# Shaping a nanobody against an archaeal Lrp-family regulator

The target is an archaeal DNA-binding transcriptional regulator of the Lrp family, or possibly one domain of it.

Target sequence: MSVGFVLINVTPGKERDVFDLLLKEPDIPEIYPLFGEYDLIAKVMVKDFDQLSDIVFNRIRKINGVTDTKTLTGGKF

Starting nanobody: QLQLVESGGGLVQAGGSMRLSCAASRNYDFSSMGWHRQAPGKQRELVAKILLGYIYYADSVKGRFTISRDNTKNTVYLQMNSLKVEDTAVYYCAASQLLDLNEYWGQGTQVTVSS

Computed backbone of the complex, before any changes:
């Protein structure tokens, strides 16, 4: 199981459109608007790192309005 | 071990109604709870989700299904009205809490809509 926290920047004015698109994603149980350096954070839950990479590159970064992403992987003690 | 327990599935005639329930085995502050379904030979799809105050419905169920949540019982419901044969599937409850890396899924409940 791989959990990614994806920080997302969007073109100004596209925040809600991107939020709504990601809200419907089955592998993204949570998406939140942020203040500060990034506009949104998505929690991505998938089976492995290859699937996480696929979601980031092919489903998040391809959305019209997404300008930048940073992926942080979840750790367990 | 926290578990999600589903109930309410079964056989129903087209045009009928059914209510699914999913309860956490102990109190937990889930930020997201929702329903997915998988029909035979099809990909699993998100049907409805509550994320804090945001609600999503798939286009295929919008206007017919209502998701609701009882925060005091950590329970999510799916009220399914005007059921169609194409709603036939195994329905799965899922939940998430932001920093919790565990996966929370129910066992699935069969919903069969006969014509």
């Amino acid at each position: 199981m791989s959990v990614g926290f994806v920080l997302i920047n969007v073109t100004p004015g596209k925040e809600r459109d991107v939020f709504d698109l990601l809200l419907k994603e089955p592998d993204i149980p949570e998406i939140y608007p942020l203040f500060g350096e990034y506009d949104l954070i998505a929690k991505v839950m998938v089976k492995d790192f290859d699937q996480l990479s696929d979601i980031v590159f092919n489903r998040i970064r391809k959305i019209n309005g997404v300008t930048d992403t940073k992926t942080l992987t979840g750790g367990k003690f | 071990q926290l578990q999600l327990v589903e109930s309410g599935g079964g056989l129903v005639q087209a045009g009928g109604s059914m209510r699914l329930s999913c309860a956490a085995s102990r109190n937990y502050d889930f930020s997201s709870m929702g329903w997915h379904r998988q029909a035979p030979g099809k990909q699993r799809e998100l049907v409805a989700k509550i994320l804090l105050g945001y609600i999503y419905y798939a286009d295929s169920v919008k206007g017919r299904f209502t998701i609701s949540r009882d925060n005091t019982k950590n329970t999510v419901y799916l009220q399914m009205n005007s059921l169609k044969v194409e709603d036939t599937a195994v329905y799965y409850c899922a939940a998430s809490q932001l920093l919790d890396l565990n996966e929370y899924w129910g066992q699935g409940t069969q919903v069969t809509v006969s014509s």

The site on the target spans a helix (F19, L23, K24), a loop (E25 to P29) and strands carrying V3, F5, E30 to P33, K43 and M45, along with loop residues M1, G74 and G75.

All structures and binding effects here are model predictions, so experiments might show something different. Numbering is sequential along each chain, and mutations are always in the nanobody.

## L51→D

L51 in CDR2 rests against target L23, E30, I31 and Y32. What does aspartate do here?

It is predicted to diminish binding sharply, leaving no reliable model of the complex. Burying a negative charge among nonpolar groups and beside target E30 is probably costly.

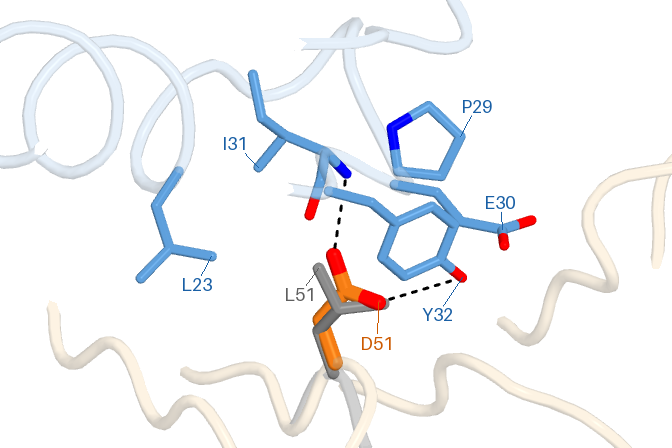
L51→D near target L23 and P29 to Y32, with the old side chain gray, the new one orange and the target blue. Here and below, any dashes link polar atoms that lie close in one sampled model; the text follows the consensus of the predictions, so the two can differ.

## L101→I

L101 in CDR3 touches target V3, F5, G74, G75 and K76. How does its isomer compare?

Isoleucine is disfavored by the calculation. It keeps only target V3 and K76, and binder L98 loses its backbone hydrogen bond to target K43. Branching nearer the backbone seems to fit this patch less well.

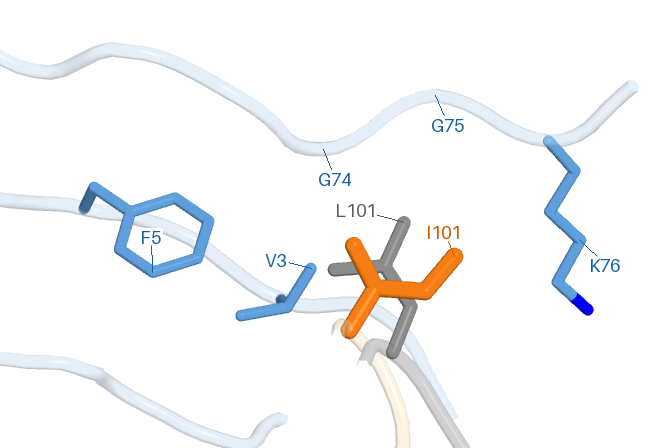
L101→I with target V3, F5 and G74 to K76.

## S32→P, L52→R and Y54→L

S32 in CDR1 hydrogen-bonds to the backbone of target P29 and touches E30. In CDR2, L52 meets target Y32, while Y54 meets target F19 and L23. What if all three change?

The calculation strongly disfavors this candidate and cannot place it confidently. Proline lacks serine's hydroxyl, which may matter, but no single mutation can be blamed.

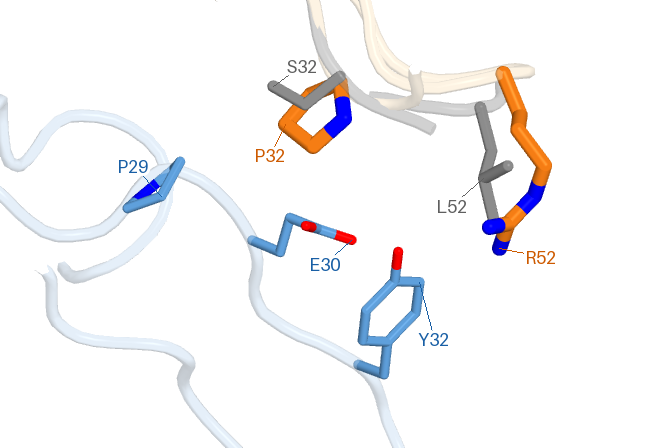
S32→P and L52→R overlaid on the earlier pose, with target P29, E30 and Y32.

## E103→I

E103 in CDR3 lies against target M1 and M45. How does a nonpolar branch fare there?

It is predicted to diminish binding. I103 touches target V3, P29 and M45 but leaves M1. Binder W105 gains target M45, while binder S96 loses its packing against target P29 and E30 and its hydrogen bond to K43. These losses may outweigh the gains.

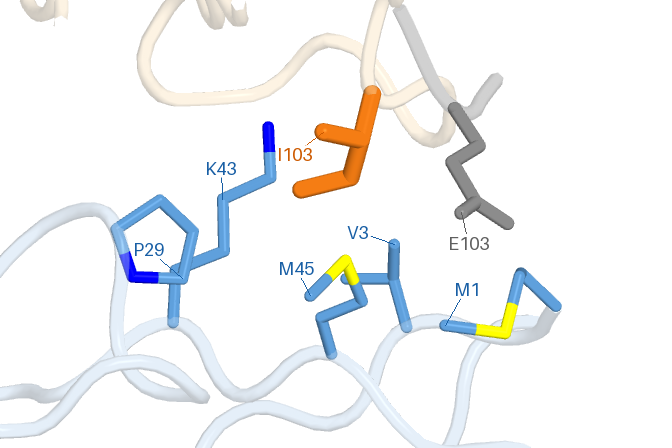
E103→I with target M1, V3, P29, K43 and M45.

## K49→L

K49 in CDR2 leans on target L23 and hydrogen-bonds to the backbones of L23 and I28. What happens with leucine?

Predicted binding is greatly diminished, and no dependable arrangement emerges. Lysine's amino group likely anchors target carbonyls, which leucine cannot do.

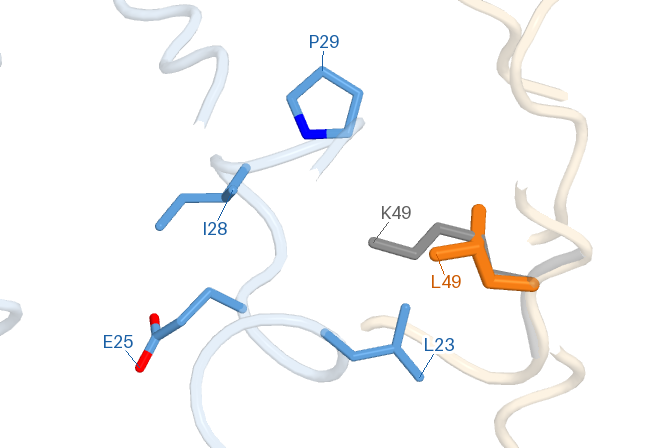
K49→L overlaid on the earlier pose, with target L23, E25, I28 and P29.

## E103→W

What if tryptophan replaces the glutamate beside target M1 and M45?

This mutation is predicted to boost binding, and the candidate replaces the start as the best design so far. W103 keeps both methionines and adds target D27 and P29. Its broad ring probably compensates for binder S96 losing its packing against target E30 and its hydrogen bond to K43.

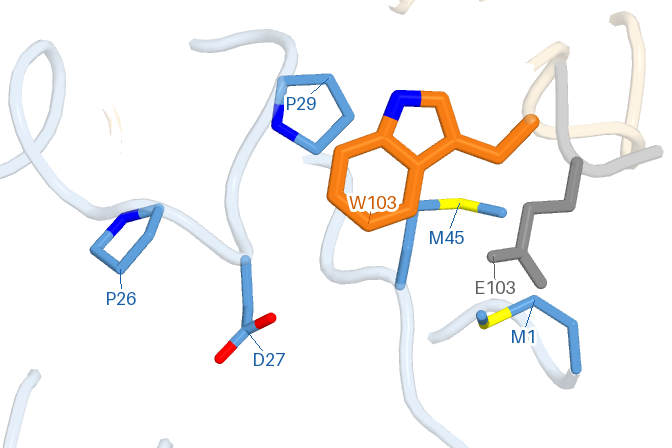
E103→W with target M1, P26, D27, P29 and M45.

## S32→T

Binder S32 bonds to the backbone of target P29 and touches E30. What does an extra methyl group do?

Threonine is disfavored by the calculation. It touches both residues but loses the hydrogen bond, perhaps because the methyl turns the hydroxyl away. Binder S96 recovers its lost contacts with target E30 and K43, apparently without making up the difference.

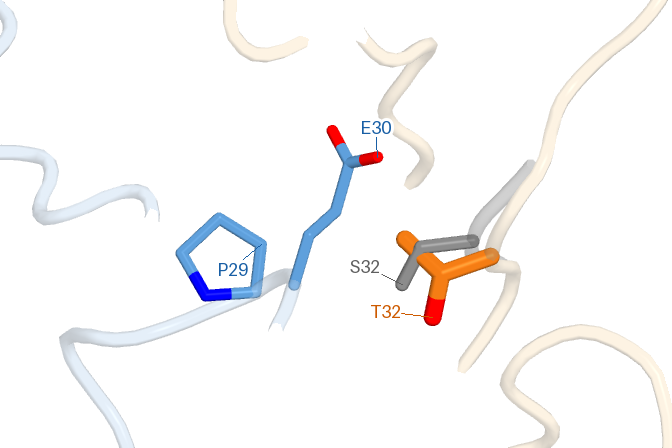
S32→T with target P29 and E30.

## S32→F

How does an aromatic ring compare with that same serine beside target P29 and E30?

Phenylalanine is predicted to diminish binding severely. It touches only target E30. Despite some new contacts elsewhere, binder S31 loses its bond to target E30, and framework H36 and L46 part from target P26 and K24, respectively. The ring may wedge the surfaces apart.

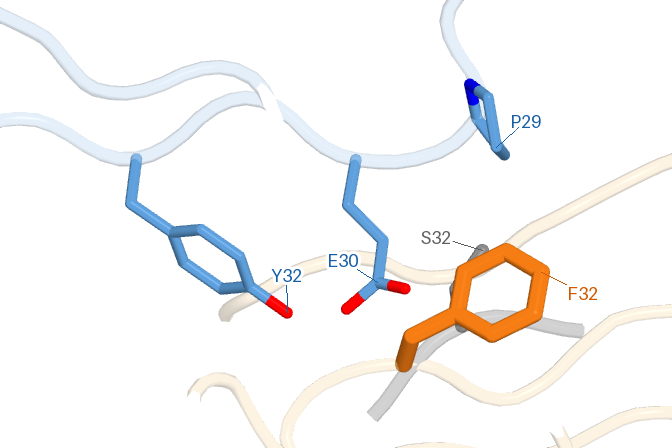
S32→F with target P29, E30 and Y32.

## S32→R, Q97→K and L98→N

Binder S32 bonds to target P29. In CDR3, the backbones of Q97 and L98 bond to target E30 and K43, and L98 also lies against target F5, Y32 and K43. What follows from replacing all three?

The combination is strongly disfavored by the calculation, which finds no trustworthy binding geometry. Crowding by arginine and loss of leucine's nonpolar surface are plausible causes that cannot be separated here.

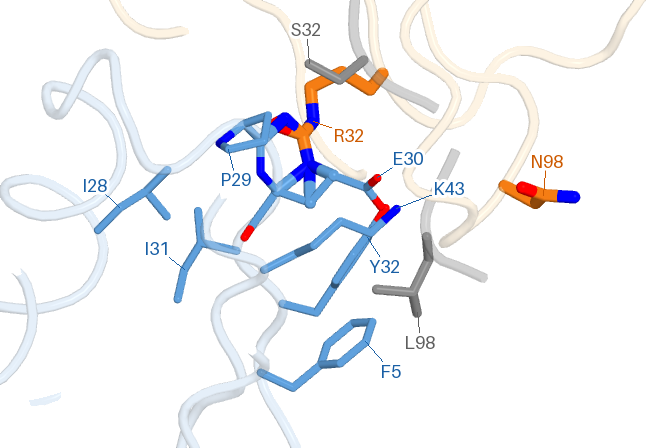
S32→R and L98→N with target F5, I28 to Y32 and K43.

## Y54→G

Binder Y54 covers target F19 and L23. What does removing its side chain do?

Predicted binding is essentially unchanged, and tyrosine stays. G54 makes no lasting contact. Binder S96 and L98 gain contacts around target E30, while binder S31 and Q97 lose bonds to target Y32 and E30, respectively. Either tyrosine contributes little or these shifts offset its loss.

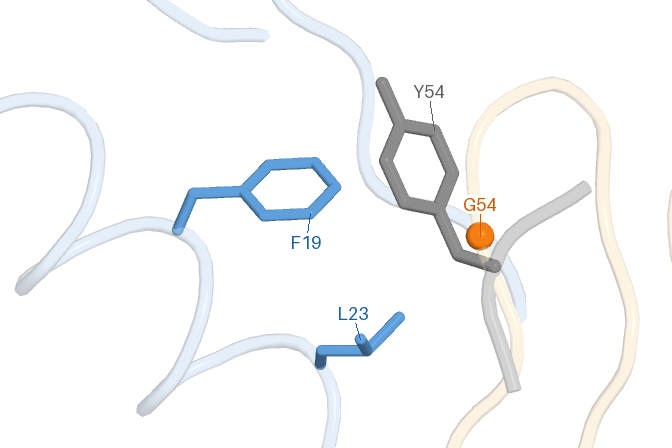
Y54→G with target F19 and L23.

## W103→Y

Binder W103 spans target M1, D27, P29 and M45. How does a smaller aromatic perform?

The calculation strongly disfavors it. Y103 retains only target P29 and M45, and binder L101 loses target G74. Reach seems important, since tyrosine, like isoleucine, misses target M1.

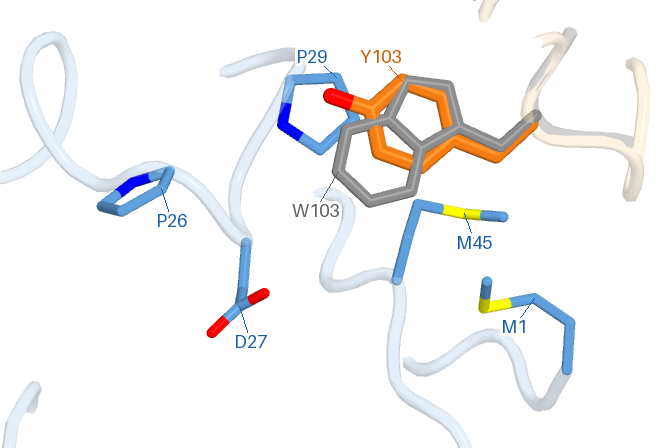
W103→Y with target M1, P26, D27, P29 and M45.

## Y54→W

What if tryptophan replaces the tyrosine over target F19 and L23?

It is predicted to boost binding and joins W103 in the best design so far. W54 keeps those contacts and extends to target Y32 and P33. Since glycine roughly matches tyrosine, the gain likely comes from this newly covered surface.

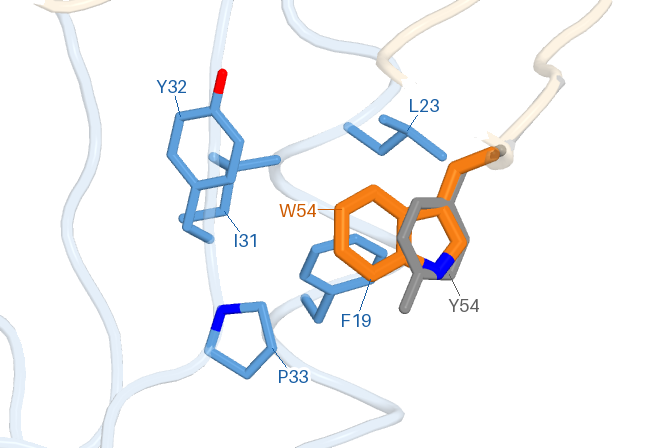
Y54→W with target F19, L23 and I31 to P33.

## L98→M

Binder L98 now touches target F5 and Y32, with a backbone bond to E30. How does flexible methionine compare?

The calculation shows no clear preference, so leucine remains. M98 keeps the bond and trades target F5 for I41, while binder Q97 loses its bond to target E30. One nonpolar contact may substitute for another.

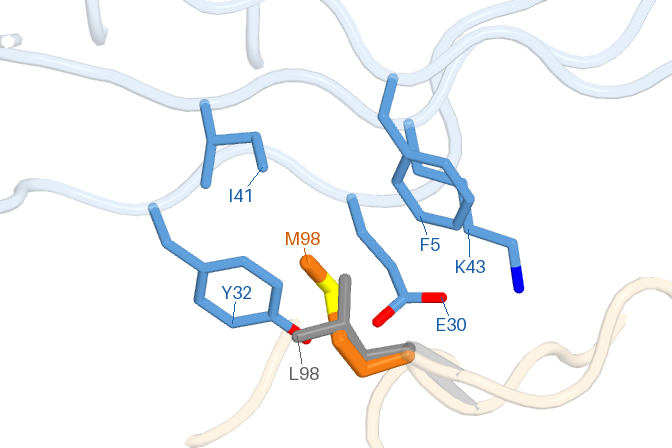
L98→M with target F5, E30, Y32, I41 and K43.

## L101→F

Binder L101 still meets target V3, F5 and G74 to K76. What does phenylalanine change?

Predicted binding holds about level, and leucine is kept. F101 retains target V3, F5 and G74. Because the disfavored isoleucine loses target F5 and G74, these may matter more than G75 and K76.

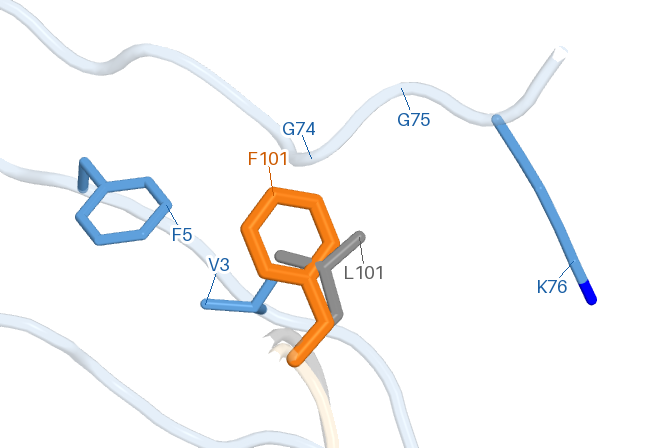
L101→F with target V3, F5 and G74 to K76.

## S96→K

S96 in CDR3 touches target P29 and hydrogen-bonds to E30. How does lysine fare beside that acid?

It is predicted to diminish binding drastically, with no convincing complex. Although a salt bridge looks possible, the long chain probably lacks room and may repel target K43.

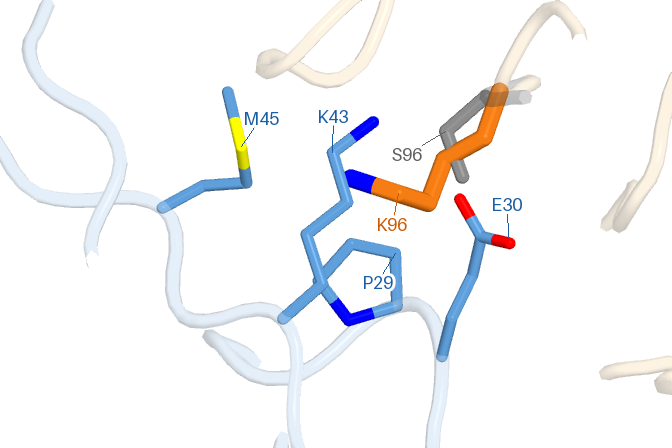
S96→K overlaid on the earlier pose, with target P29, E30, K43 and M45.

## D29→N, S31→N and Q97→T

In CDR1, D29 makes no persistent contact and S31 hydrogen-bonds to target E30 and Y32. The backbone of binder Q97 bonds to target E30 and K43. What do these mutations do together?

They are favored by the calculation, and all are carried forward. Each position keeps its contact pattern. Binder S96 and L98 gain packing against target E30, and S96 bonds to target K43. However, binder L98 loses target F5 and its bond to E30, and binder L101 loses target K76. These mixed changes neither explain the gain nor single out a mutation.

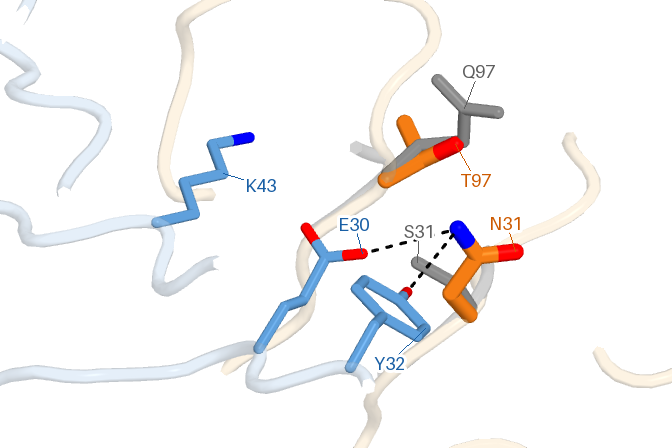
S31→N and Q97→T with target E30, Y32 and K43.

## S96→N

Binder S96 now sits against target P29 and E30 and bonds to E30 and K43. What does asparagine do here?

It is heavily disfavored by the calculation, and the nanobody's placement becomes uncertain. As with lysine, the space appears too tight, even for a neutral polar side chain.

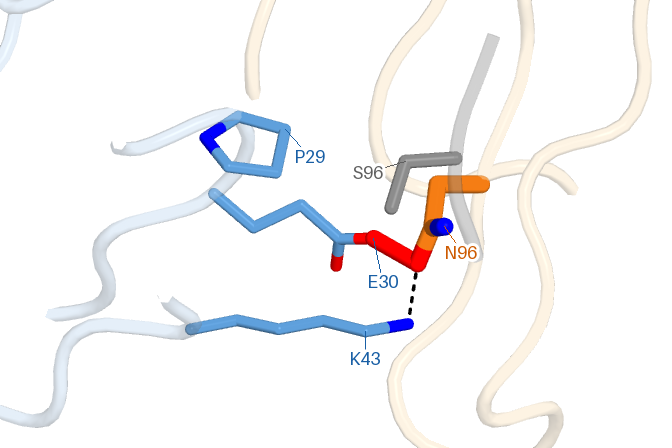
S96→N with target P29, E30 and K43.

## What this target wants from a binder

The best design overall carries D29→N, S31→N, Y54→W, Q97→T and E103→W. The calculation strongly favors it over the start and models its interface with confidence.

Final sequence: QLQLVESGGGLVQAGGSMRLSCAASRNYNFNSMGWHRQAPGKQRELVAKILLGWIYYADSVKGRFTISRDNTKNTVYLQMNSLKVEDTAVYYCAASTLLDLNWYWGQGTQVTVSS

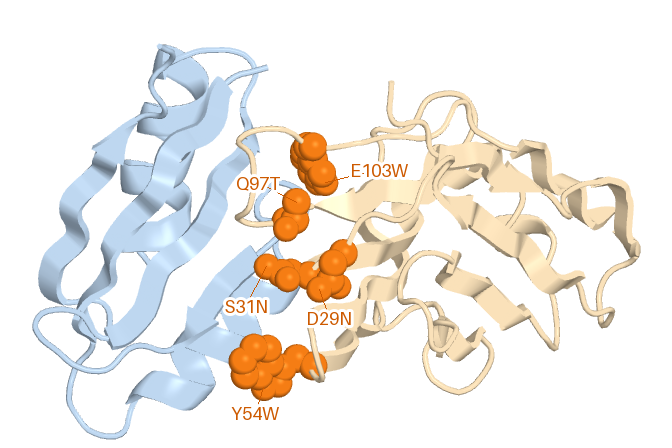
The final complex, with the target pale blue, the nanobody pale orange and mutated side chains as orange spheres.

The predictions favor precise polar contacts around the target's loop and adjoining strand. Binder K49 and S32 bond to the target backbone, while binder S96 and the CDR3 backbone engage target E30 and K43. Binder N29, N31 and T97 are supported only as a group.

Around these bonds, the predictions favor nonpolar cover: leucine at binder position 51, tryptophan at 54 reaching target Y32 and P33, and tryptophan at 103 spanning target M1, D27, P29 and M45. Binder position 98 accepts leucine or methionine, and 101 accepts leucine or phenylalanine.

They argue against enlarging the binder's serines at 32 and 96, removing the amino group at 49, burying an acid at 51, and placing isoleucine at 101 or 103 or tyrosine at 103.